# Side-chain replacements in a minibinder against a NUDIX domain protein

The starting design is a 79-residue minibinder with three helices, and its target is a NUDIX domain-containing protein from Alphaproteobacteria. All structures and binding changes here are computed predictions, not measurements.

Target sequence: MTTRFGRIVSPALHAYHRAAKLARIGRWPLTIGVRIIVRDADARVLLVRHTYAPGWHFPGGAVDKREAAADAAVRELREEALIEAIAPPRLVGVYLSLTQNKSDHILFFEAGEWRPAAGKARPLEIAETGFFPADALPEGTTGATRRRLAELSGEAAQSAAW

Starting design: METEAERMERILIELREEWIRRIKAGDLTAEEAERRLAKVLSYIVEAYKEDPEILRLAEERAVEALRKIEELEREARRQ

Predicted structure:
């Protein structure tokens, strides 16, 4: 007698679901991400450092389904740095970032007018935030961050790669 | 002294436990927790692309976190 439908999940089906989850987590196929540069009154740039990875980066994250990229940039800015965008951000460029078995497009934005937002930082995810002079970046500032700043200053031509 | 792998494991477990707590409290959805997990993994993969041991550890902890988040989602639907 065959097992009736829906009562027992076979070991093969369970293993397939585990493999699919691993592929989804470890090898995201194509994603769209955002990064955003924010400057203060002294033209210092906002950077963040996460708890789970070394390096200082622009704030950012993934664009959700049915979310406009500019809205994702504003959302990530509030969530990671407690900054509320008052004016819409401007798109600076689109970049390709390749990692092991993953392809990512990054839309890089520049913030317009902004103000501090109420709320609490994510202390388990965000280790530090700060505004830094572009000529005195913190140790461990990523190459991608430095490349974007060089492009914005006119010291380098805009790259296709992040 | 904590090794980099031990530090990574501790941080991933702490994040998982915080997300589980917030899901139970209704302050975070399972979908949002999964998006945060994916973001964390994307940063780890970029930072540690030359360190297969750390990448394997992070993948193992992520599978465990995803399984627990899905269990909580199923339990919520039964109520």
């Amino acid at each position: 007698m065959t097992t009736r439908f829906g009562r027992i999940v076979s070991p093969a089906l369970h293993a397939y679901h585990r493999a699919a989850k691993l592929a989804r987590i470890g090898r995201w196929p194509l994603t769209i991400g955002v990064r955003i540069i924010v400057r203060d009154a002294d033209a210092r740039v906002l950077l963040v450092r996460h708890t789970y990875a070394p390096g200082w980066h622009f704030p950012g994250g993934a664009v959700d389904k049915r979310e406009a990229a500019a809205d994702a940039a504003v959302r990530e800015l509030r969530e990671e740095a407690l900054i509320e965008a008052i004016a819409p951000p401007r798109l600076v460029g689109v970049y390709l970032s390749l990692t092991q078995n993953k392809s990512d497009h990054i839309l890089f934005f520049e913030a317009g007018e902004w103000r501090p937002a109420a709320g609490k930082a994510r202390p388990l995810e965000i280790a530090e935030t700060g505004f830094f002079p572009a000529d005195a970046l913190p140790e461990g500032t990523t190459g991608a961050t430095r490349r974007r700043l060089a492009e914005l200053s006119g010291e380098a031509a805009q790259s296709a790669a992040w | 002294m904590e090794t980099e792998a031990e530090r990574m494991e501790r941080i991933l477990i702490e994040l998982r436990e915080e997300w589980i707590r917030r899901i139970k409290a209704g302050d975070l959805t399972a979908e949002e927790a999964e998006r945060r997990l994916a973001k964390v993994l994307s940063y780890i993969v970029e930072a540690y692309k030359e360190d297969p041991e750390i990448l394997r550890l992070a993948e193992e902890r992520a599978v465990e976190a995803l399984r627990k988040i899905e269990e909580l989602e199923r339990e919520a639907r039964r109520q």

Binder helix 1 lies against the target loops carrying T51, Y52, L124 and E125. Helix 2 runs from the target's acidic D64, E76 and E80 past its H50, Y52 and H57 to P54. Helix 3 rests on the target helix bearing K21, L22 and I25. Each candidate is made from the running best and compared with it.

## Candidate 1

R36K + Y43R + K49P is predicted to bind more tightly and becomes the running best. In helix 2, binder R43 keeps the tyrosine's packing on target H50, Y52 and H57 and adds a hydrogen bond to the target's G60 backbone, despite approaching the target's positive R35. Binder K36 retains the salt bridge to target E125 without the arginine's close approach to target R122. Loop position 49 has no lasting contact either way. The added bond and reduced repulsion may both help.

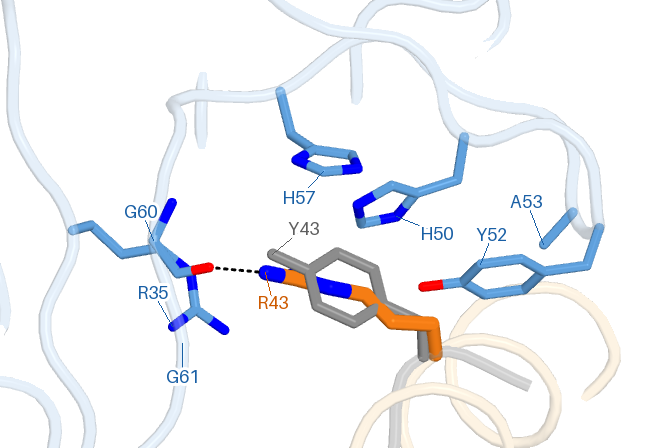
Y43R with target R35, H50, Y52, A53, H57, G60 and G61, showing the old side chain in gray, the new in orange and target residues in blue. In every panel, a dashed line is a polar contact in that particular model; some don't hold up in repeat predictions, and the text doesn't count them.

## Candidate 2

L12E + V40A + R43M is predicted to bind much more weakly and is dropped. Binder M43 still lies against target H50, Y52 and H57, but its side chain cannot donate the hydrogen bond to G60, and the pose shifts. Binder A40 keeps touching target Y52, while E12 in helix 1 gives up a marginal contact with it. Position 43 may need more than hydrophobic bulk.

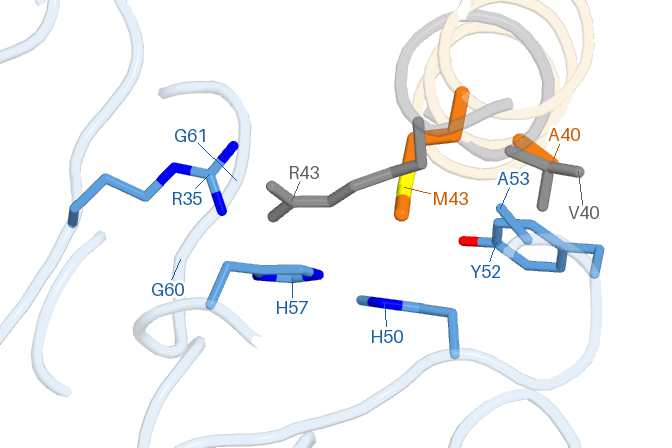
R43M and V40A with target R35, H50, Y52, A53, H57, G60 and G61.

## Candidate 3

With R35Q + K39M + R67E, predicted binding is far weaker, and the running best stands. Two positive charges leave helix 2. Binder Q35 loses the salt bridge to target D64, and M39 loses those to target E76 and E80, along with a hydrogen bond to the G60 backbone. Binder E67 in helix 3 gains contact with target K21, which probably cannot make up for leaving the acidic patch unpaired.

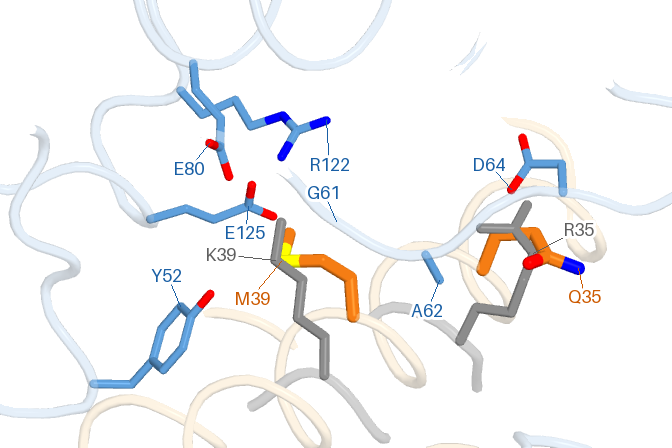
K39M and R35Q with target Y52, G61, A62, D64, E80, R122 and E125.

## Candidate 4

K36N + S42L + R43S is also predicted to bind much more weakly and is set aside. Binder S43 reaches only Y52 among the arginine's target partners. Binder N36 loses the salt bridge to target E125, and L42 cannot keep the serine's hydrogen bond to target Q100. The pose moves, plausibly because helix 2 loses several polar anchors together.

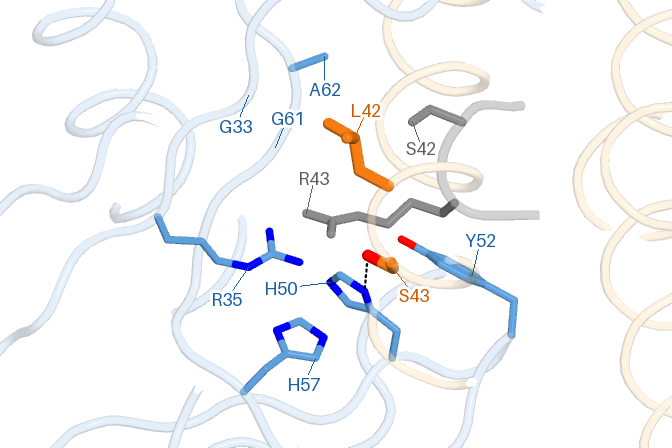
R43S and S42L with target G33, R35, H50, Y52, H57, G61 and A62.

## Candidate 5

L15Q + R43K + A47V is predicted to bind far more weakly and is not kept. No reliable placement emerges, so only the former contacts can be read. Binder L15 in helix 1 sits against target Y52, L124 and E125, where glutamine would be more polar. Lysine at 43 keeps the charge but lacks arginine's flat, hydrogen-bonding tip, and valine adds bulk beside target P54. Any of these could contribute.

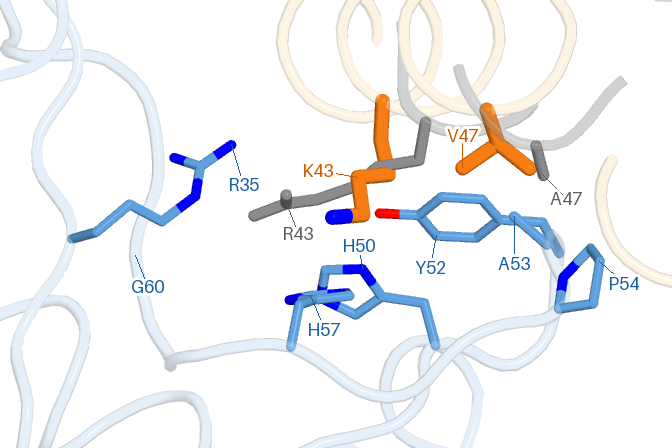
R43K and A47V with target R35, H50, Y52, A53, P54, H57 and G60.

## Candidate 6

For L15K + L41Y + V45L, the prediction is again much weaker binding, and the replacements are discarded. The binder's position is too uncertain to assign contacts. Lysine would put a charge where binder L15 meets target Y52 and L124. In helix 2, tyrosine enlarges a side chain resting on target I25, while V45 has no persistent partner to lose. Suspicion falls on position 15, without proof.

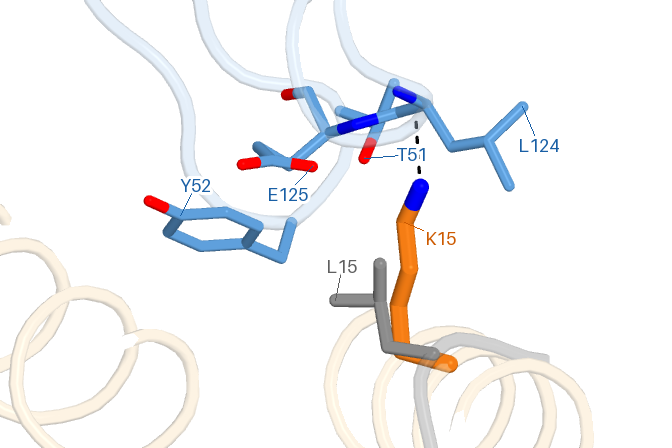
L15K with target T51, Y52, L124 and E125.

## Candidate 7

E46R + L66E + R67M leaves predicted binding about the same, so the running best stays. Binder R46 in helix 2 gains a salt bridge to target D104 and a hydrogen bond to S97, but approaches the target's positive R35 and K102. In helix 3, binder E66 trades packing on target K21 and I25 for a salt bridge to R24, and M67 meets target H17. The pose shifts, and gains and costs may cancel.

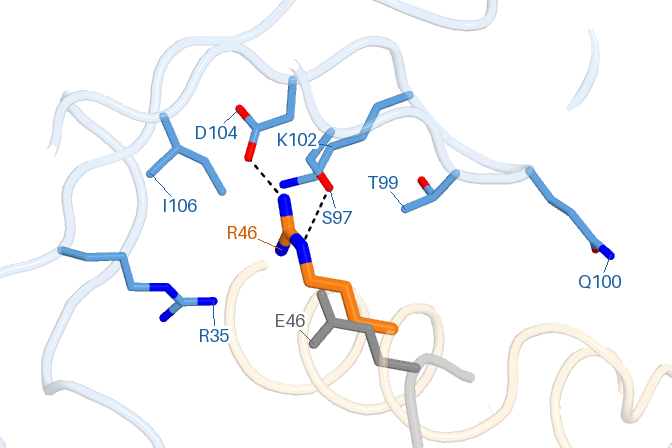
E46R with target R35, S97, T99, Q100, K102, D104 and I106.

## Candidate 8

W19Y + V40A + V45R is predicted to bind more tightly, and all three replacements carry forward. Where valine had no regular partner, binder R45 stretches to target T99, Q100 and K102, despite sharing the lysine's charge. Binder Y19 in helix 1 keeps the hydrogen bond to target E125 and now also lies against it. Binder A40 still meets target Y52, and its presence here suggests it was not the main trouble in candidate 2.

New salt bridges also join binder R43 to target E80 and binder E46 to target R35. The gain may be spread across these changes.

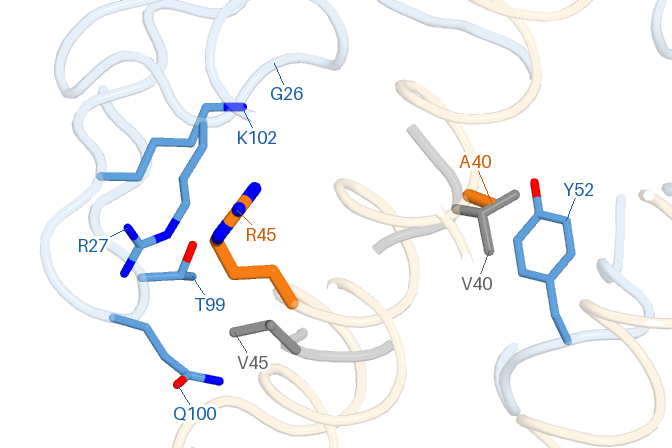
V45R and V40A with target G26, R27, Y52, T99, Q100 and K102.

## Candidate 9

A47L + P49N + D51Y is predicted to bind much more weakly and goes no further. At the end of helix 2, binder L47 contacts target A53 instead of P54. In the following loop, binder N49 gains contacts with target T99 and the Q100 backbone, while Y51 finds no stable partner. Binder R45 loses its packing on target T99 and K102. Extra bulk at 47 or loss of proline's rigidity may unsettle this corner.

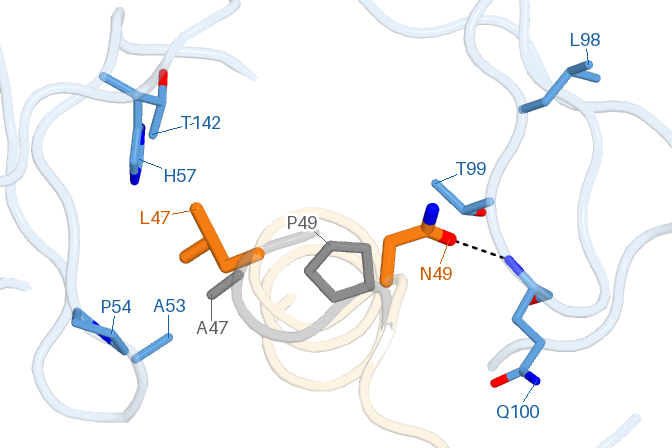
A47L and P49N with target A53, P54, H57, L98, T99, Q100 and T142.

## Candidate 10

Predicted binding is far weaker with R43S + P52A + E70D, which is dropped. Binder S43 holds on to target Y52 but loses H50, H57, the G60 hydrogen bond and the E80 salt bridge. Helix 3 changes little at the interface: binder D70 keeps the salt bridges to target K21 and R24, and A52 loses only a glancing contact with target Q100. Removing the arginine is the likeliest cause.

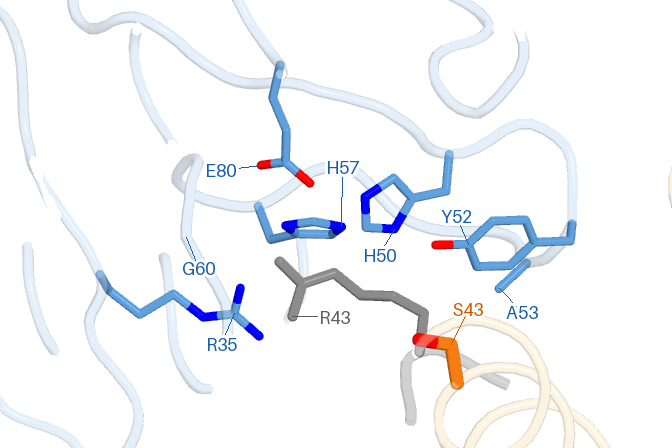
R43S with target R35, H50, Y52, A53, H57, G60 and E80.

## Candidate 11

E34D + L37W + L55R is predicted to bind about as tightly as the running best, which remains in place. In helix 2, the shorter binder D34 preserves the salt bridge to target R24 and touches I25, while W37 finds no consistent partner. Binder R55 in helix 3 gives up the leucine's contact with target Q100. These positions appear fairly tolerant.

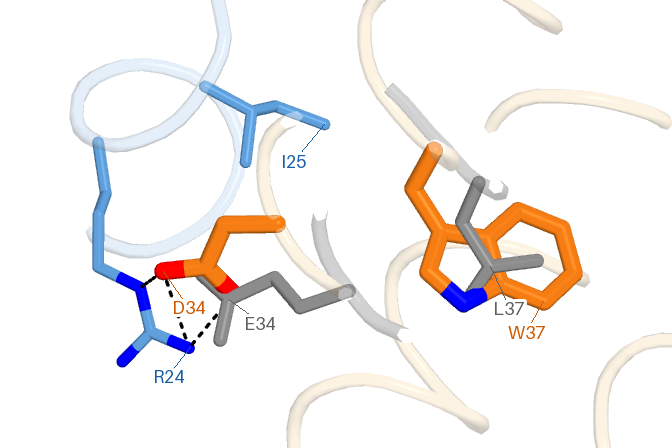
E34D and L37W with target R24 and I25.

## Candidate 12

L15D + Y48L + P52T is predicted to bind much more weakly and is not retained. The complex has no dependable arrangement. Aspartate at binder position 15 would replace hydrophobic packing with a negative charge near target E125, a likely mismatch. The binder also loses the Y48 ring that rests on target P54 and the proline early in helix 3, so the cause remains uncertain.

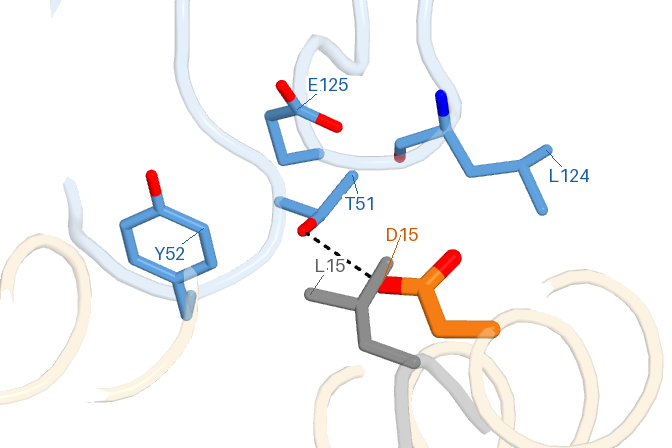
L15D with target T51, Y52, L124 and E125.

## Candidate 13

With L15A + R35Y + R45T, the design is predicted to bind far more weakly, leaving the running best unchanged. Again the binder cannot be placed with confidence. Alanine is nonpolar, but probably too short to span target Y52 and L124 as binder L15 does. Tyrosine cannot keep binder R35's salt bridges to target D64 and E79, and threonine lacks binder R45's reach toward target T99 and Q100.

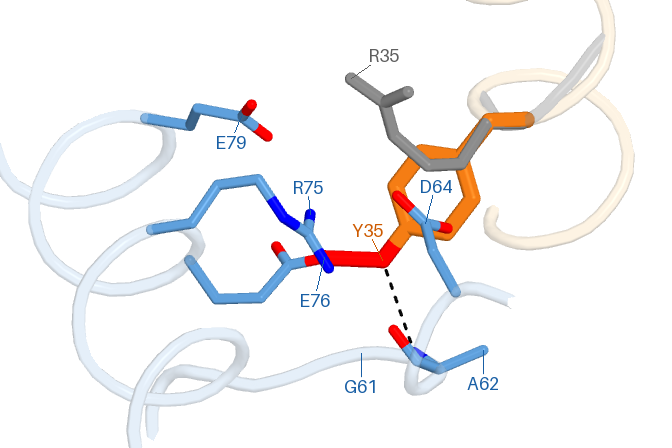
R35Y with target G61, A62, D64, R75, E76 and E79.

## Candidate 14

L12Y + Y19R + I44V is predicted to bind much more weakly and is set aside. Binder R19 forms a salt bridge to target E125 in place of the tyrosine's hydrogen bond and packing. Binder V44 in helix 2 only grazes target Y52, which isoleucine covered, and Y12 makes no lasting contact. Close packing may matter more here than an added charge pair.

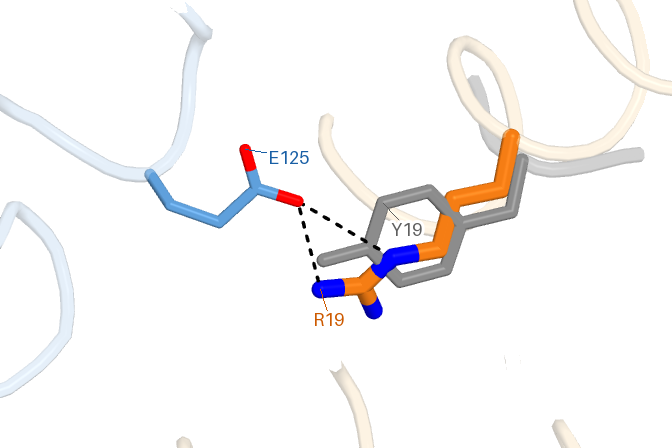
Y19R with target E125.

## Candidate 15

E14L + A47G + V63A is predicted to bind more tightly and becomes the running best. The replaced residues' own contacts do not explain this. Binder L14 in helix 1 stays clear of the target, G47 hardly reaches target P54, and A63 in helix 3 keeps target L22 but loses K21.

Smaller side chains may let neighbours settle differently. Binder K39 regains its hydrogen bond to the target's G60 backbone, binder R45 forms one to the G26 backbone, and binder Y48 meets target A53. However, the salt bridges from binder E34 to target R24 and binder R43 to target E80 disappear.

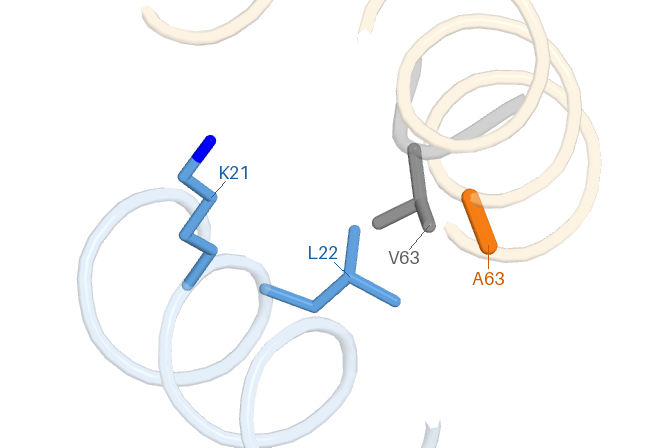
V63A with target K21 and L22.

## Candidate 16

E18D + E46M + A65V is predicted to bind more weakly and is dropped. Binder M46 loses the salt bridge to target R35 and only brushes T99. Binder D18 in helix 1 still meets target L124, and position 65 in helix 3 stays off the interface. The lost charge pair is a plausible cause, although candidate 7 tolerated arginine at 46, with a different salt bridge and an earlier running best.

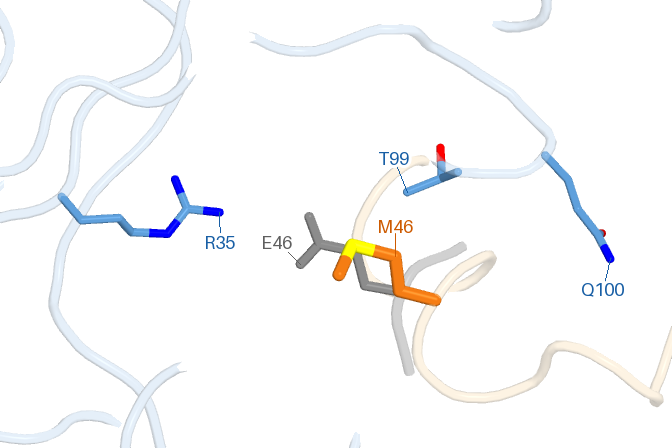
E46M with target R35, T99 and Q100.

## The final design and what the target favors

The best design overall is candidate 15, which combines E14L + W19Y + R36K + V40A + Y43R + V45R + A47G + K49P + V63A. It is predicted to bind far more tightly than the starting design, with a confidently modelled interface.

Final design: METEAERMERILILLREEYIRRIKAGDLTAEEAERKLAKALSRIREGYPEDPEILRLAEERAAEALRKIEELEREARRQ

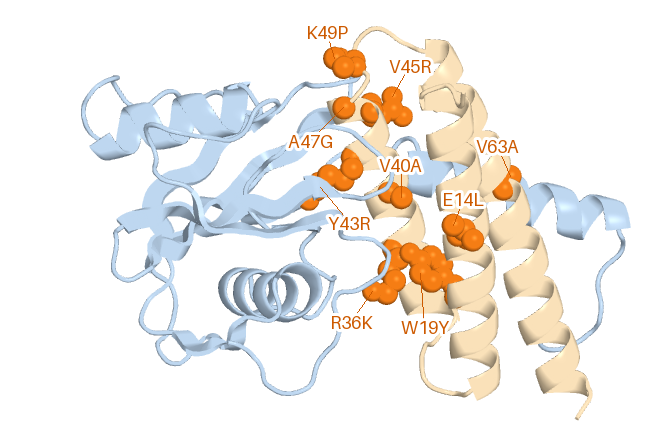
The final complex, with the target in pale blue, the binder in pale orange and side chains that differ from the start as orange spheres.

Replacements always came in groups, so preferences at single positions are inferences. The predictions favor hydrophobic packing around target Y52, supplied by binder I11, L15, A40 and I44. Leucine at 15 also reaches target L124, and every candidate that replaced it lost a reliable pose. Nearby, binder Y19 offers both a ring and a hydrogen bond to target E125.

Along helix 2, the predictions favor positive side chains at 35 and 39, facing target D64, E76 and E80. Arginine suits 43, where it lies against target H50, Y52 and H57 and bonds to the G60 backbone. A long, polar arginine at 45 reaches target G26 and Q100, and glutamate at 46 pairs with target R35. Small residues suit 47, beside binder Y48 on target A53 and P54, and suffice at 63, against target L22.

The predictions argue against shrinking L15 or making it polar, replacing R43, neutralizing the binder's charges at the acidic patch, and adding bulk at 47.